# Mutating a minibinder against nucleoside 2-deoxyribosyltransferase

The site on this bacterial nucleoside 2-deoxyribosyltransferase mixes charged and nonpolar side chains, so a binder must cover greasy surface without stranding charges away from water. Every structure and binding effect described here is a computational prediction, not a measurement.

Target sequence: MKKRIFIAGIIQGSKVGKSIHSQDYRERLKKTLAEYFLDWEIYCPVTNHPNSVEYTDEEATKTFLYHVDLVKHSGLVVAYLPEASMGTAIEMWEAYKSGVPVWTITPMKENWVVRITSQRIFGSIEELEDYLAAGGRING

Starting sequence of the 65-residue binder: SAELRRRMQRVLANARAAWRAGTSSDLLKEKMRIVLDDNPAIQAYLATIGGDLTEEDFDIMAELI

Here is the predicted structure of the unmutated complex.
């Protein structure tokens, strides 16, 4: 069994003012997932690659391909997608193709990529937390 | 608070279940150190456990919540 949750939806090292709020939500998401999936690995690209915005093209390529491989061998992908992201969409697609469940947190509930790839769609982290507190599970 | 206590009880129950299913004590101790970082009594108790977890350890930690 692949006991890893891959957190997709990384702001790719953006320094714009919204990065602080995104980081706060990522830490909240990691903590909640770790509490409900205690013996799972919680992998977050931002935590493991905090300086990725400064990567050379070679480093970025290796990191991107490594993350796609992790996604394909994970037990769950949780995509934080407050706005469209090509990198996140690729990760969601690779998960879907590999039979890895995708839970997506996004306001874009009508987006075809989101609807096709996602086992579950939440409008907010709070909705995900409510789902887990109510006994929600990965449906496999 | 009651909500915080329920959350910690849930984490501990999940840890006990994983331990009974064969997850290593070292991994679970490390995970509990991280996830229950807001309960000083549990953190202090975890620091005293030098080896494998036991059913008694889980019972004791449940009383510290």
């Amino acid at each position: 069994m692949k006991k890893r949750i891959f957190i997709a939806g990384i702001i790719q090292g953006s320094k714009v003012g919204k990065s602080i709020h995104s980081q706060d939500y990522r830490e909240r998401l990691k903590k909640t997932l770790a509490e409900y999936f205690l013996d799972w690995e919680i992998y977050c690209p931002v935590t493991n690659h905090p300086n990725s915005v400064e990567y050379t093209d070679e480093e970025a390529t290796k990191t991107f391909l490594y993350h796609v491989d992790l996604v394909k061998h994970s037990g769950l992908v949780v995509a934080y997608l407050p706005e469209a992201s090509m990198g996140t969409a690729i990760e969601m697609w690779e998960a879907y193709k590999s039979g890895v469940p995708v839970w997506t947190i996004t306001p874009m509930k009508e987006n075809w990529v989101v609807r096709i790839t996602s086992q579950r769609i939440f409008g907010s982290i709070e909705e995900l937390e409510d789902y887990l507190a109510a006994g929600g599970r990965i449906n496999g | 608070s009651a909500e915080l206590r329920r959350r910690m009880q849930r984490v501990l129950a999940n840890a006990r279940a994983a331990w009974r299913a064969g997850t290593s004590s070292d991994l679970l101790k490390e995970k509990m150190r991280i996830v229950l970082d807001d309960n000083p009594a549990i953190q202090a108790y975890l620091a005293t456990i030098g080896g494998d977890l036991t059913e008694e350890d889980f019972d004791i930690m449940a009383e510290l919540i």

Each candidate is compared with the parent sequence, the best design so far. Residues belong to the binder unless assigned to the target.

## Leu27 to His, Lys31 to Arg

With these helix 2 mutations in place, the binder appears to underperform the parent sequence. Neither design docks reliably in the model, so contacts offer no explanation.

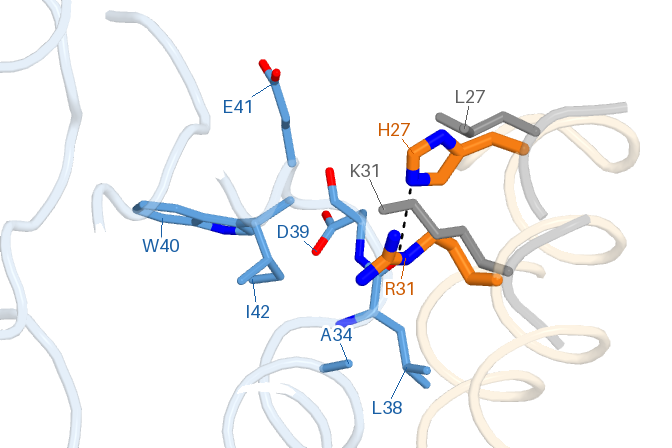
Leu27 to His and Lys31 to Arg near target Leu38, Asp39 and Trp40, with old side chains gray, new ones orange and target residues blue. Each close-up shows one of several predicted models, with close polar atoms joined by dashes; the text goes by what most predictions agree on, which may be fewer bonds.

## Leu27 to Ala, Leu28 to Ile

Of the parent sequence and this candidate, the better predicted binder is the parent. Helix 2 loses nonpolar bulk, but the placement remains too uncertain to interpret.

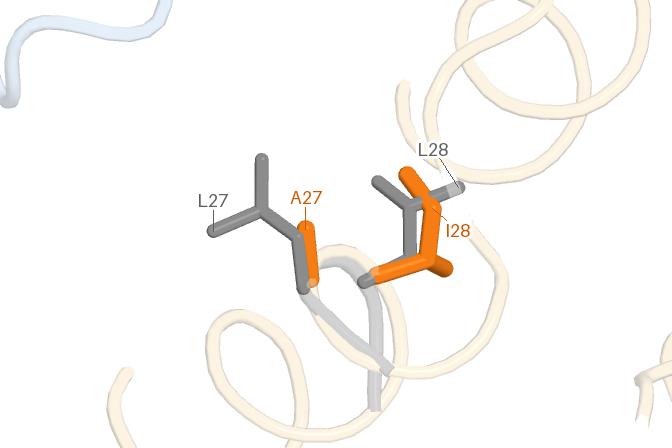
Leu27 to Ala and Leu28 to Ile, with the old binder overlaid on the new pose and no target residue nearby.

## Ala18 to His, Val35 to Ile

The binder bearing His18 and Ile35 is predicted to perform like the parent sequence, which is retained. These larger side chains in helices 1 and 2 leave the docking unresolved.

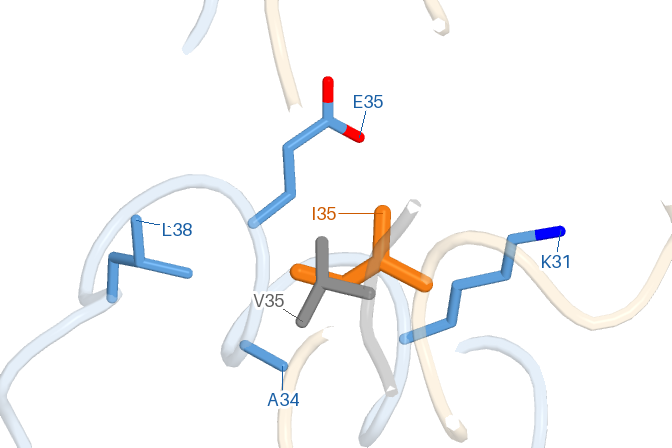
Val35 to Ile near target Lys31, Ala34, Glu35 and Leu38.

## Val11 to Phe, Ser24 to Asp

Per the model, this pair probably enhances recognition of the target greatly, and both mutations are carried forward. A defined complex now emerges. Phe11 in helix 1 lies against target Glu35 and Leu38, while Asp24, in a loop, makes no lasting contact. The ring plausibly covers nonpolar surface beyond valine's reach, although the two mutations are not tested separately.

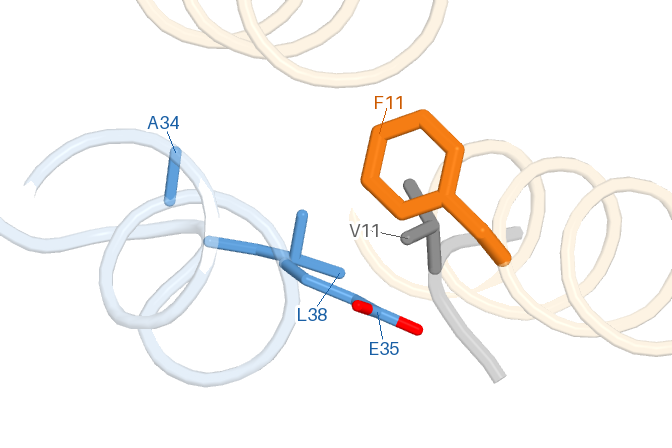
Val11 to Phe beside target Ala34, Glu35 and Leu38.

## Glu30 to Asp, Ala44 to Glu

The complex with Asp30 and Glu44 is likely no different in strength from that of the parent sequence, which stays. These positions, in helices 2 and 3, do not consistently touch the target before or after mutation.

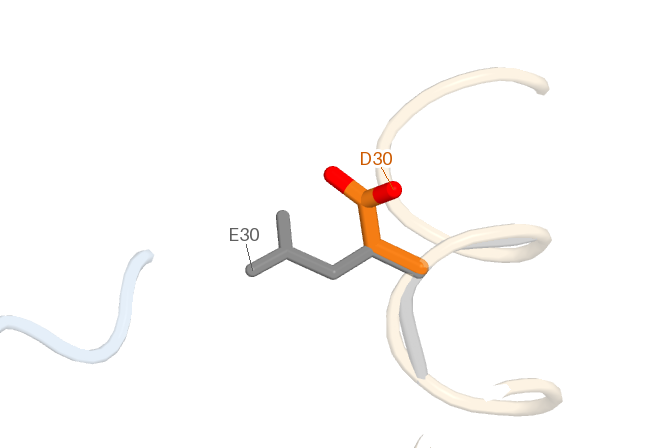
Glu30 to Asp, with no target residue close enough to draw.

## Ile34 to Phe, Asp37 to Ser

This candidate is a much weaker predicted binder than the parent sequence. Ile34 in helix 2 rests on target Lys31 and Ala34, whereas phenylalanine keeps only Ala34. In the following loop, Ser37 replaces a salt bridge to target Lys31 with a hydrogen bond. Either change could contribute.

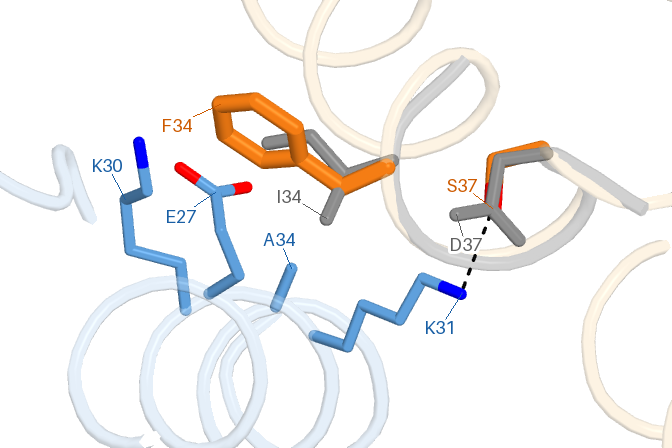
Ile34 to Phe and Asp37 to Ser near target Lys30, Lys31 and Ala34.

## Ala15 to Val, Asp37 to Ser

With Val15 and Ser37 in place, the binder appears to outbind the parent sequence, and it becomes the new parent. In helix 1, Ala15 only grazes target Leu38, while the larger valine packs against it. Ser37 again trades the salt bridge for a hydrogen bond, and Ile34 gains contact with target Lys30. Since Ser37 appears in both candidates, the previous loss more likely involves Phe34.

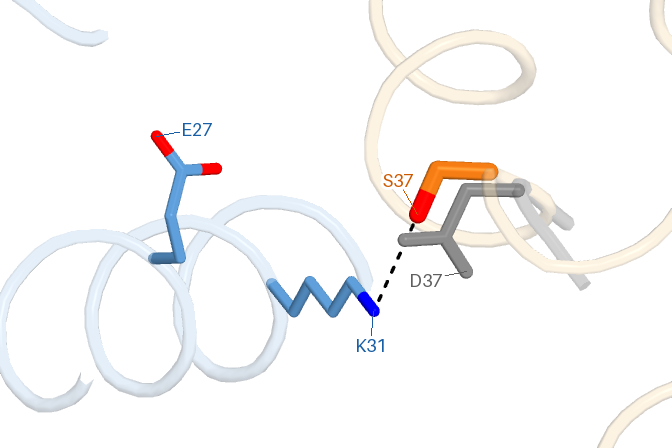
Asp37 to Ser near target Glu27 and Lys31.

## Asn14 to Val, Ile34 to Asn

Of the two sequences, the parent is by far the better predicted binder. Asn14 in helix 1 merely brushes target Leu38, but Ile34 covers target Lys30, Lys31 and Ala34. The candidate has no dependable pose, perhaps because polar asparagine suits the hydrocarbon stems of those lysines poorly.

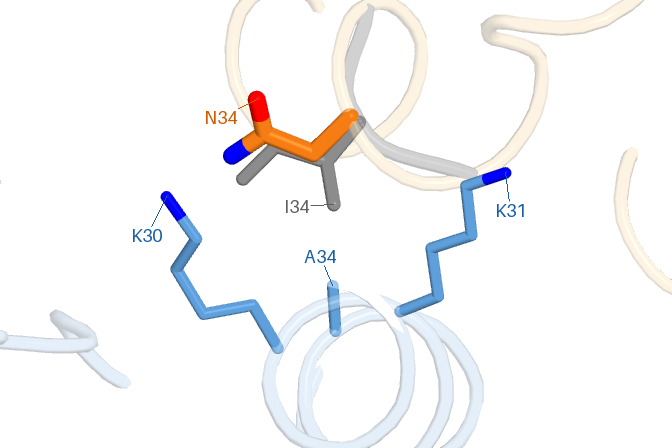
Ile34 to Asn, overlaid on the parent's pose, near target Lys30, Lys31 and Ala34.

## Arg7 to Val, Asp38 to Met

The binder bearing Val7 and Met38 is predicted to fall far short of the parent sequence. Two salt bridges disappear, from Arg7 in helix 1 to target Glu35 and from loop residue Asp38 to target Lys31. Valine makes no stable contact and methionine only skims the lysine, suggesting that charge pairing matters at one or both positions.

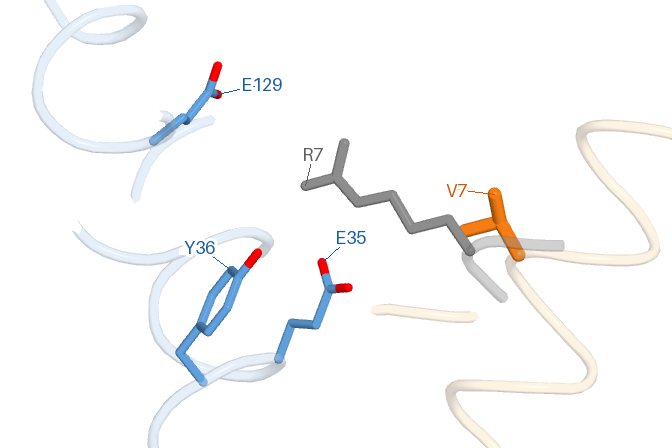
Arg7 to Val near target Glu35, Tyr36 and Glu129.

## Ser37 to Asp, Ala47 to Asp

Per the model, these mutations probably leave recognition of the target intact, and the parent sequence is kept. Asp37 restores its salt bridge to target Lys31, while Ile34 loses target Lys30. Position 47 in helix 3 stays out of the interface. Serine and aspartate thus seem comparable at position 37.

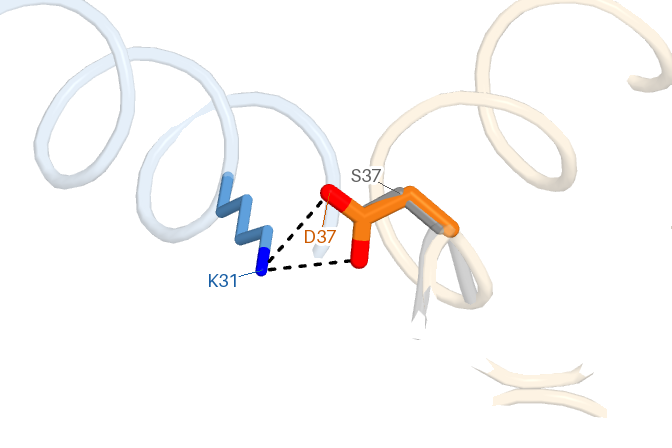
Ser37 to Asp beside target Lys31.

## Leu27 to Phe, Asp38 to Gln

The complex with Phe27 and Gln38 is likely much looser than with the parent sequence. Phenylalanine keeps leucine's contacts with target Asp39 and Trp40, but neutral Gln38 forfeits the salt bridge to target Lys31. Ala18, Thr23 and binder Lys31 also lose packing contacts, which may reflect crowding by the ring or the missing charge.

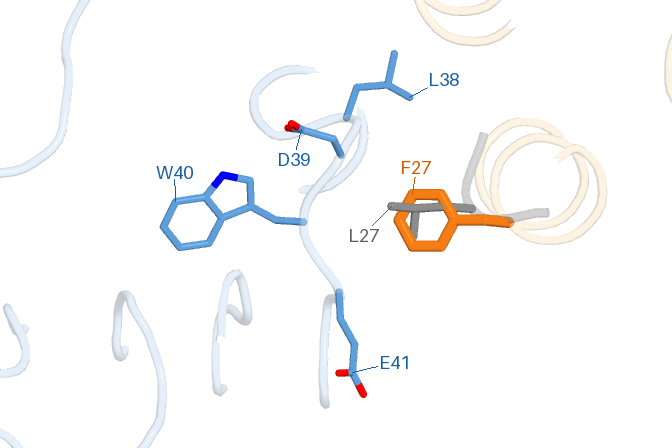
Leu27 to Phe near target Leu38, Asp39 and Trp40.

## Arg7 to Lys, Phe11 to Glu

This candidate is expected to bind far more weakly than the parent sequence. It cannot be placed with confidence. Lysine preserves the charge that pairs with target Glu35, but Glu11 would put an acid beside that glutamate and uncover target Leu38, a plausible penalty.

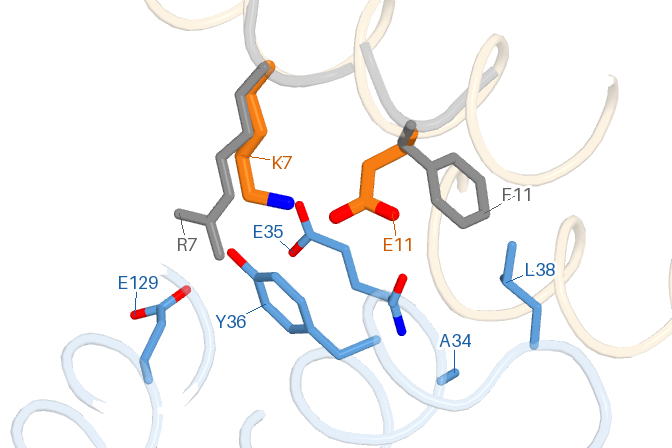
Arg7 to Lys and Phe11 to Glu, overlaid on the parent's pose, near target Glu35 and Leu38.

## Lys31 to Glu, Ser37 to Asn

With Glu31 and Asn37 in place, the binder appears to underperform the parent sequence badly. In the parent, binder Lys31 packs against target Ala34, Leu38 and Ile42 and hydrogen bonds to the backbone of target Phe37, Leu38 and Trp40. Glutamate cannot donate such bonds. The binder docks differently, with Glu31 meeting target His49 and Tyr66, and Asn37 lacks serine's bond to target Lys31.

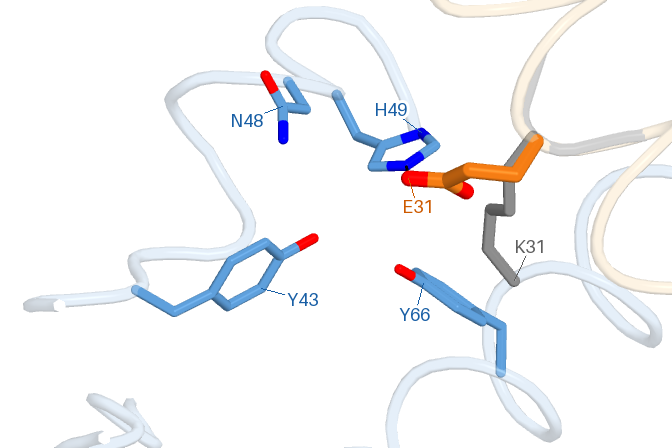
Lys31 to Glu, with the old binder overlaid on the new pose, near target His49 and Tyr66.

## Ala18 to Leu, Leu28 to Arg

Between this candidate and the parent sequence, the model strongly favors the parent. Ala18 and Leu28 both pack against target Leu38, and the candidate has no settled pose. Extra bulk or a charge in this nonpolar cluster could be responsible.

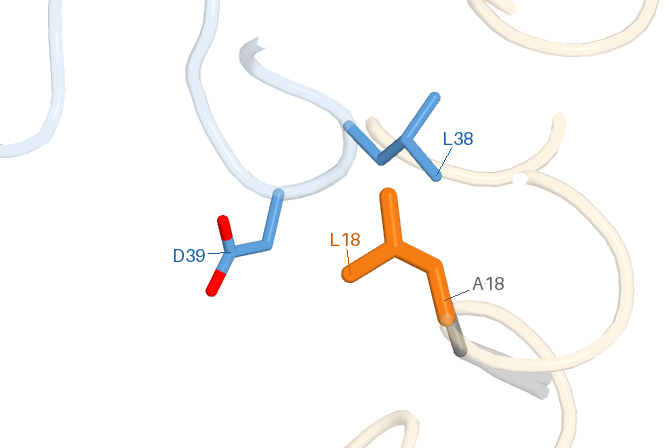
Ala18 to Leu, overlaid on the parent's pose, near target Leu38 and Asp39.

## Arg7 to His, Phe11 to Tyr

The binder bearing His7 and Tyr11 performs far below the parent sequence in the prediction. Tyrosine retains the ring's packing and adds a hydrogen bond to the backbone of target Ala34. However, His7 reduces the salt bridge with target Glu35 to a hydrogen bond, and binder Lys31 loses its packing on target Leu38. The added bond apparently does not compensate.

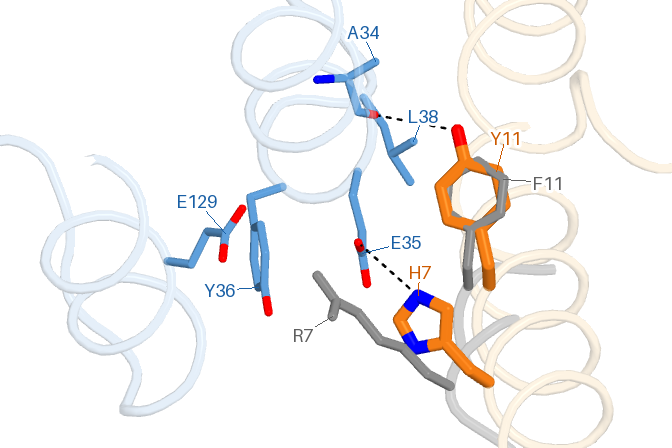
Arg7 to His and Phe11 to Tyr near target Ala34, Glu35 and Leu38.

## Lys31 to Tyr, Val35 to Tyr

Per the model, the two tyrosines probably impair recognition severely. No reliable complex is found. They replace the backbone-bonding lysine and a helix 2 valine that sits against target Ala34 and Glu35, where large rings may not fit.

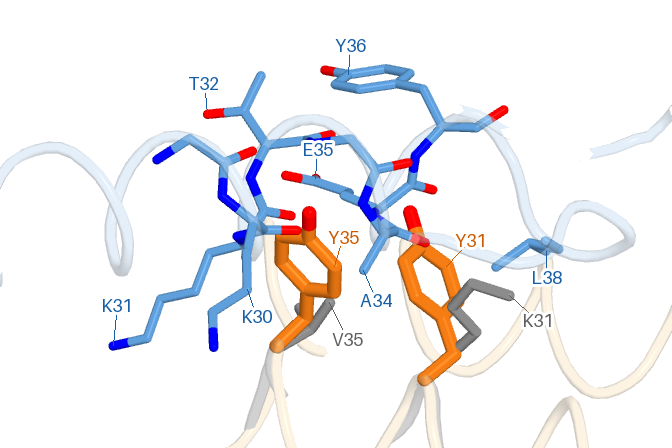
Lys31 to Tyr and Val35 to Tyr, overlaid on the parent's pose, near target Ala34, Glu35 and Leu38.

## Val15 to Ala, Lys31 to Arg

The complex with Ala15 and Arg31 is likely far looser than with the parent sequence. Alanine hardly reaches target Leu38. Arginine keeps the positive charge but loses target Ile42 and the backbone bond to target Phe37. Ala18, Thr23 and Leu27 also shed contacts, suggesting a poorer overall fit.

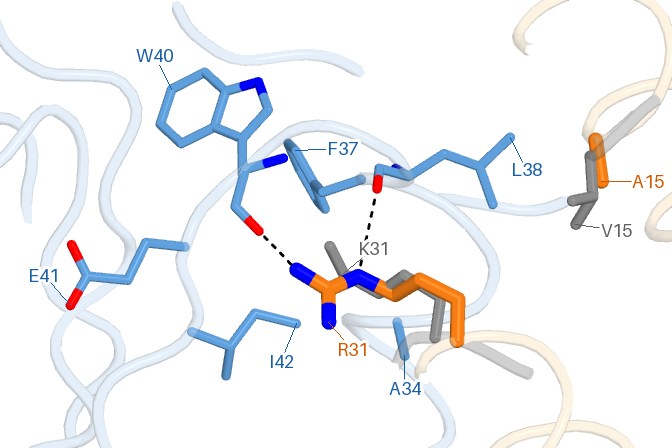
Val15 to Ala and Lys31 to Arg near target Phe37, Leu38, Trp40 and Ile42.

## Arg7 to Lys, Phe11 to Asn

This candidate is a much weaker modelled binder than the parent sequence. Lys7 maintains the salt bridge to target Glu35, but Asn11 touches only that glutamate and gives up target Leu38. Ile34 loses target Lys30, and Ser37 loses its hydrogen bond. Reduced nonpolar coverage is a plausible cause.

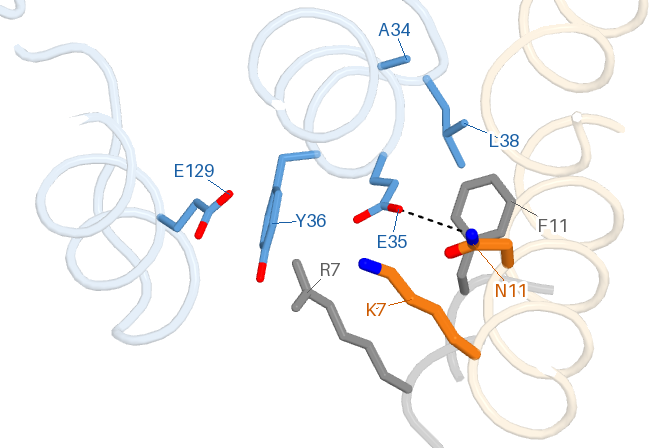
Arg7 to Lys and Phe11 to Asn near target Glu35 and Leu38.

## Phe11 to Asn, Lys31 to Leu

With Asn11 and Leu31 in place, the binder appears to trail the parent sequence by a wide margin. Its position on the target becomes uncertain. The ring over target Leu38 is gone, and leucine has no amine to reproduce lysine's backbone bonds.

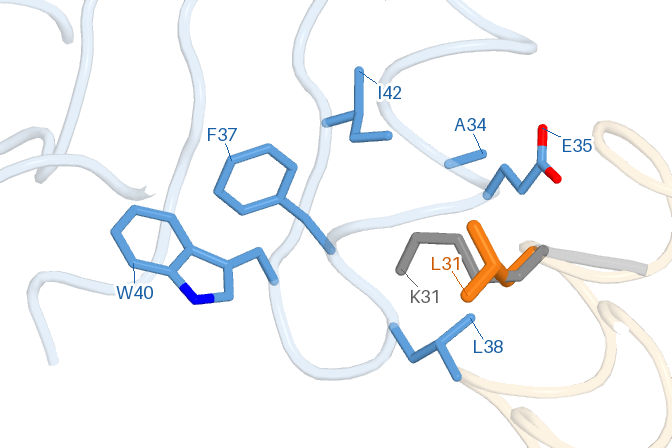
Lys31 to Leu, overlaid on the parent's pose, near target Phe37, Leu38 and Trp40.

## The final design and what the site favors

The best design combines Val11 to Phe, Ala15 to Val, Ser24 to Asp and Asp37 to Ser. It is predicted to bind far better than the starting sequence, through a confidently modelled interface.

Final sequence: SAELRRRMQRFLANVRAAWRAGTDSDLLKEKMRIVLSDNPAIQAYLATIGGDLTEEDFDIMAELI

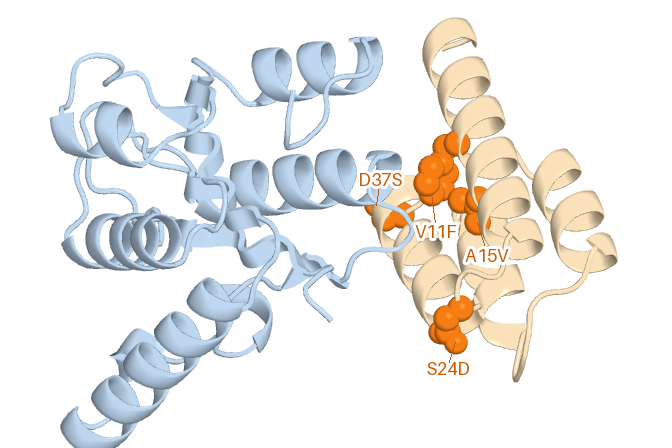
The final complex, with the target pale blue, the binder pale orange and mutated side chains as orange spheres.

Because mutations come in pairs, individual preferences are inferred. The predictions favor a nonpolar cluster around target Leu38, formed by Phe11, Val15, Ala18 and Leu28. Ile34 and Val35 add aliphatic packing around target Ala34, and Thr23 and Leu27 meet target Asp39. Lysine is preferred at binder position 31, where it combines packing with hydrogen bonds to the target's backbone.

Flanking charges are also favored, with Arg7 opposite target Glu35 and Asp38 opposite target Lys31. Position 37 accepts serine or aspartate, and positions 30, 44 and 47 tolerate the acidic replacements tried. The predictions argue against polar residues at 11 and 34, extra bulk at 18, 27, 34 and 35, a charge at 28, neutralizing 7 or 38, and replacing binder Lys31.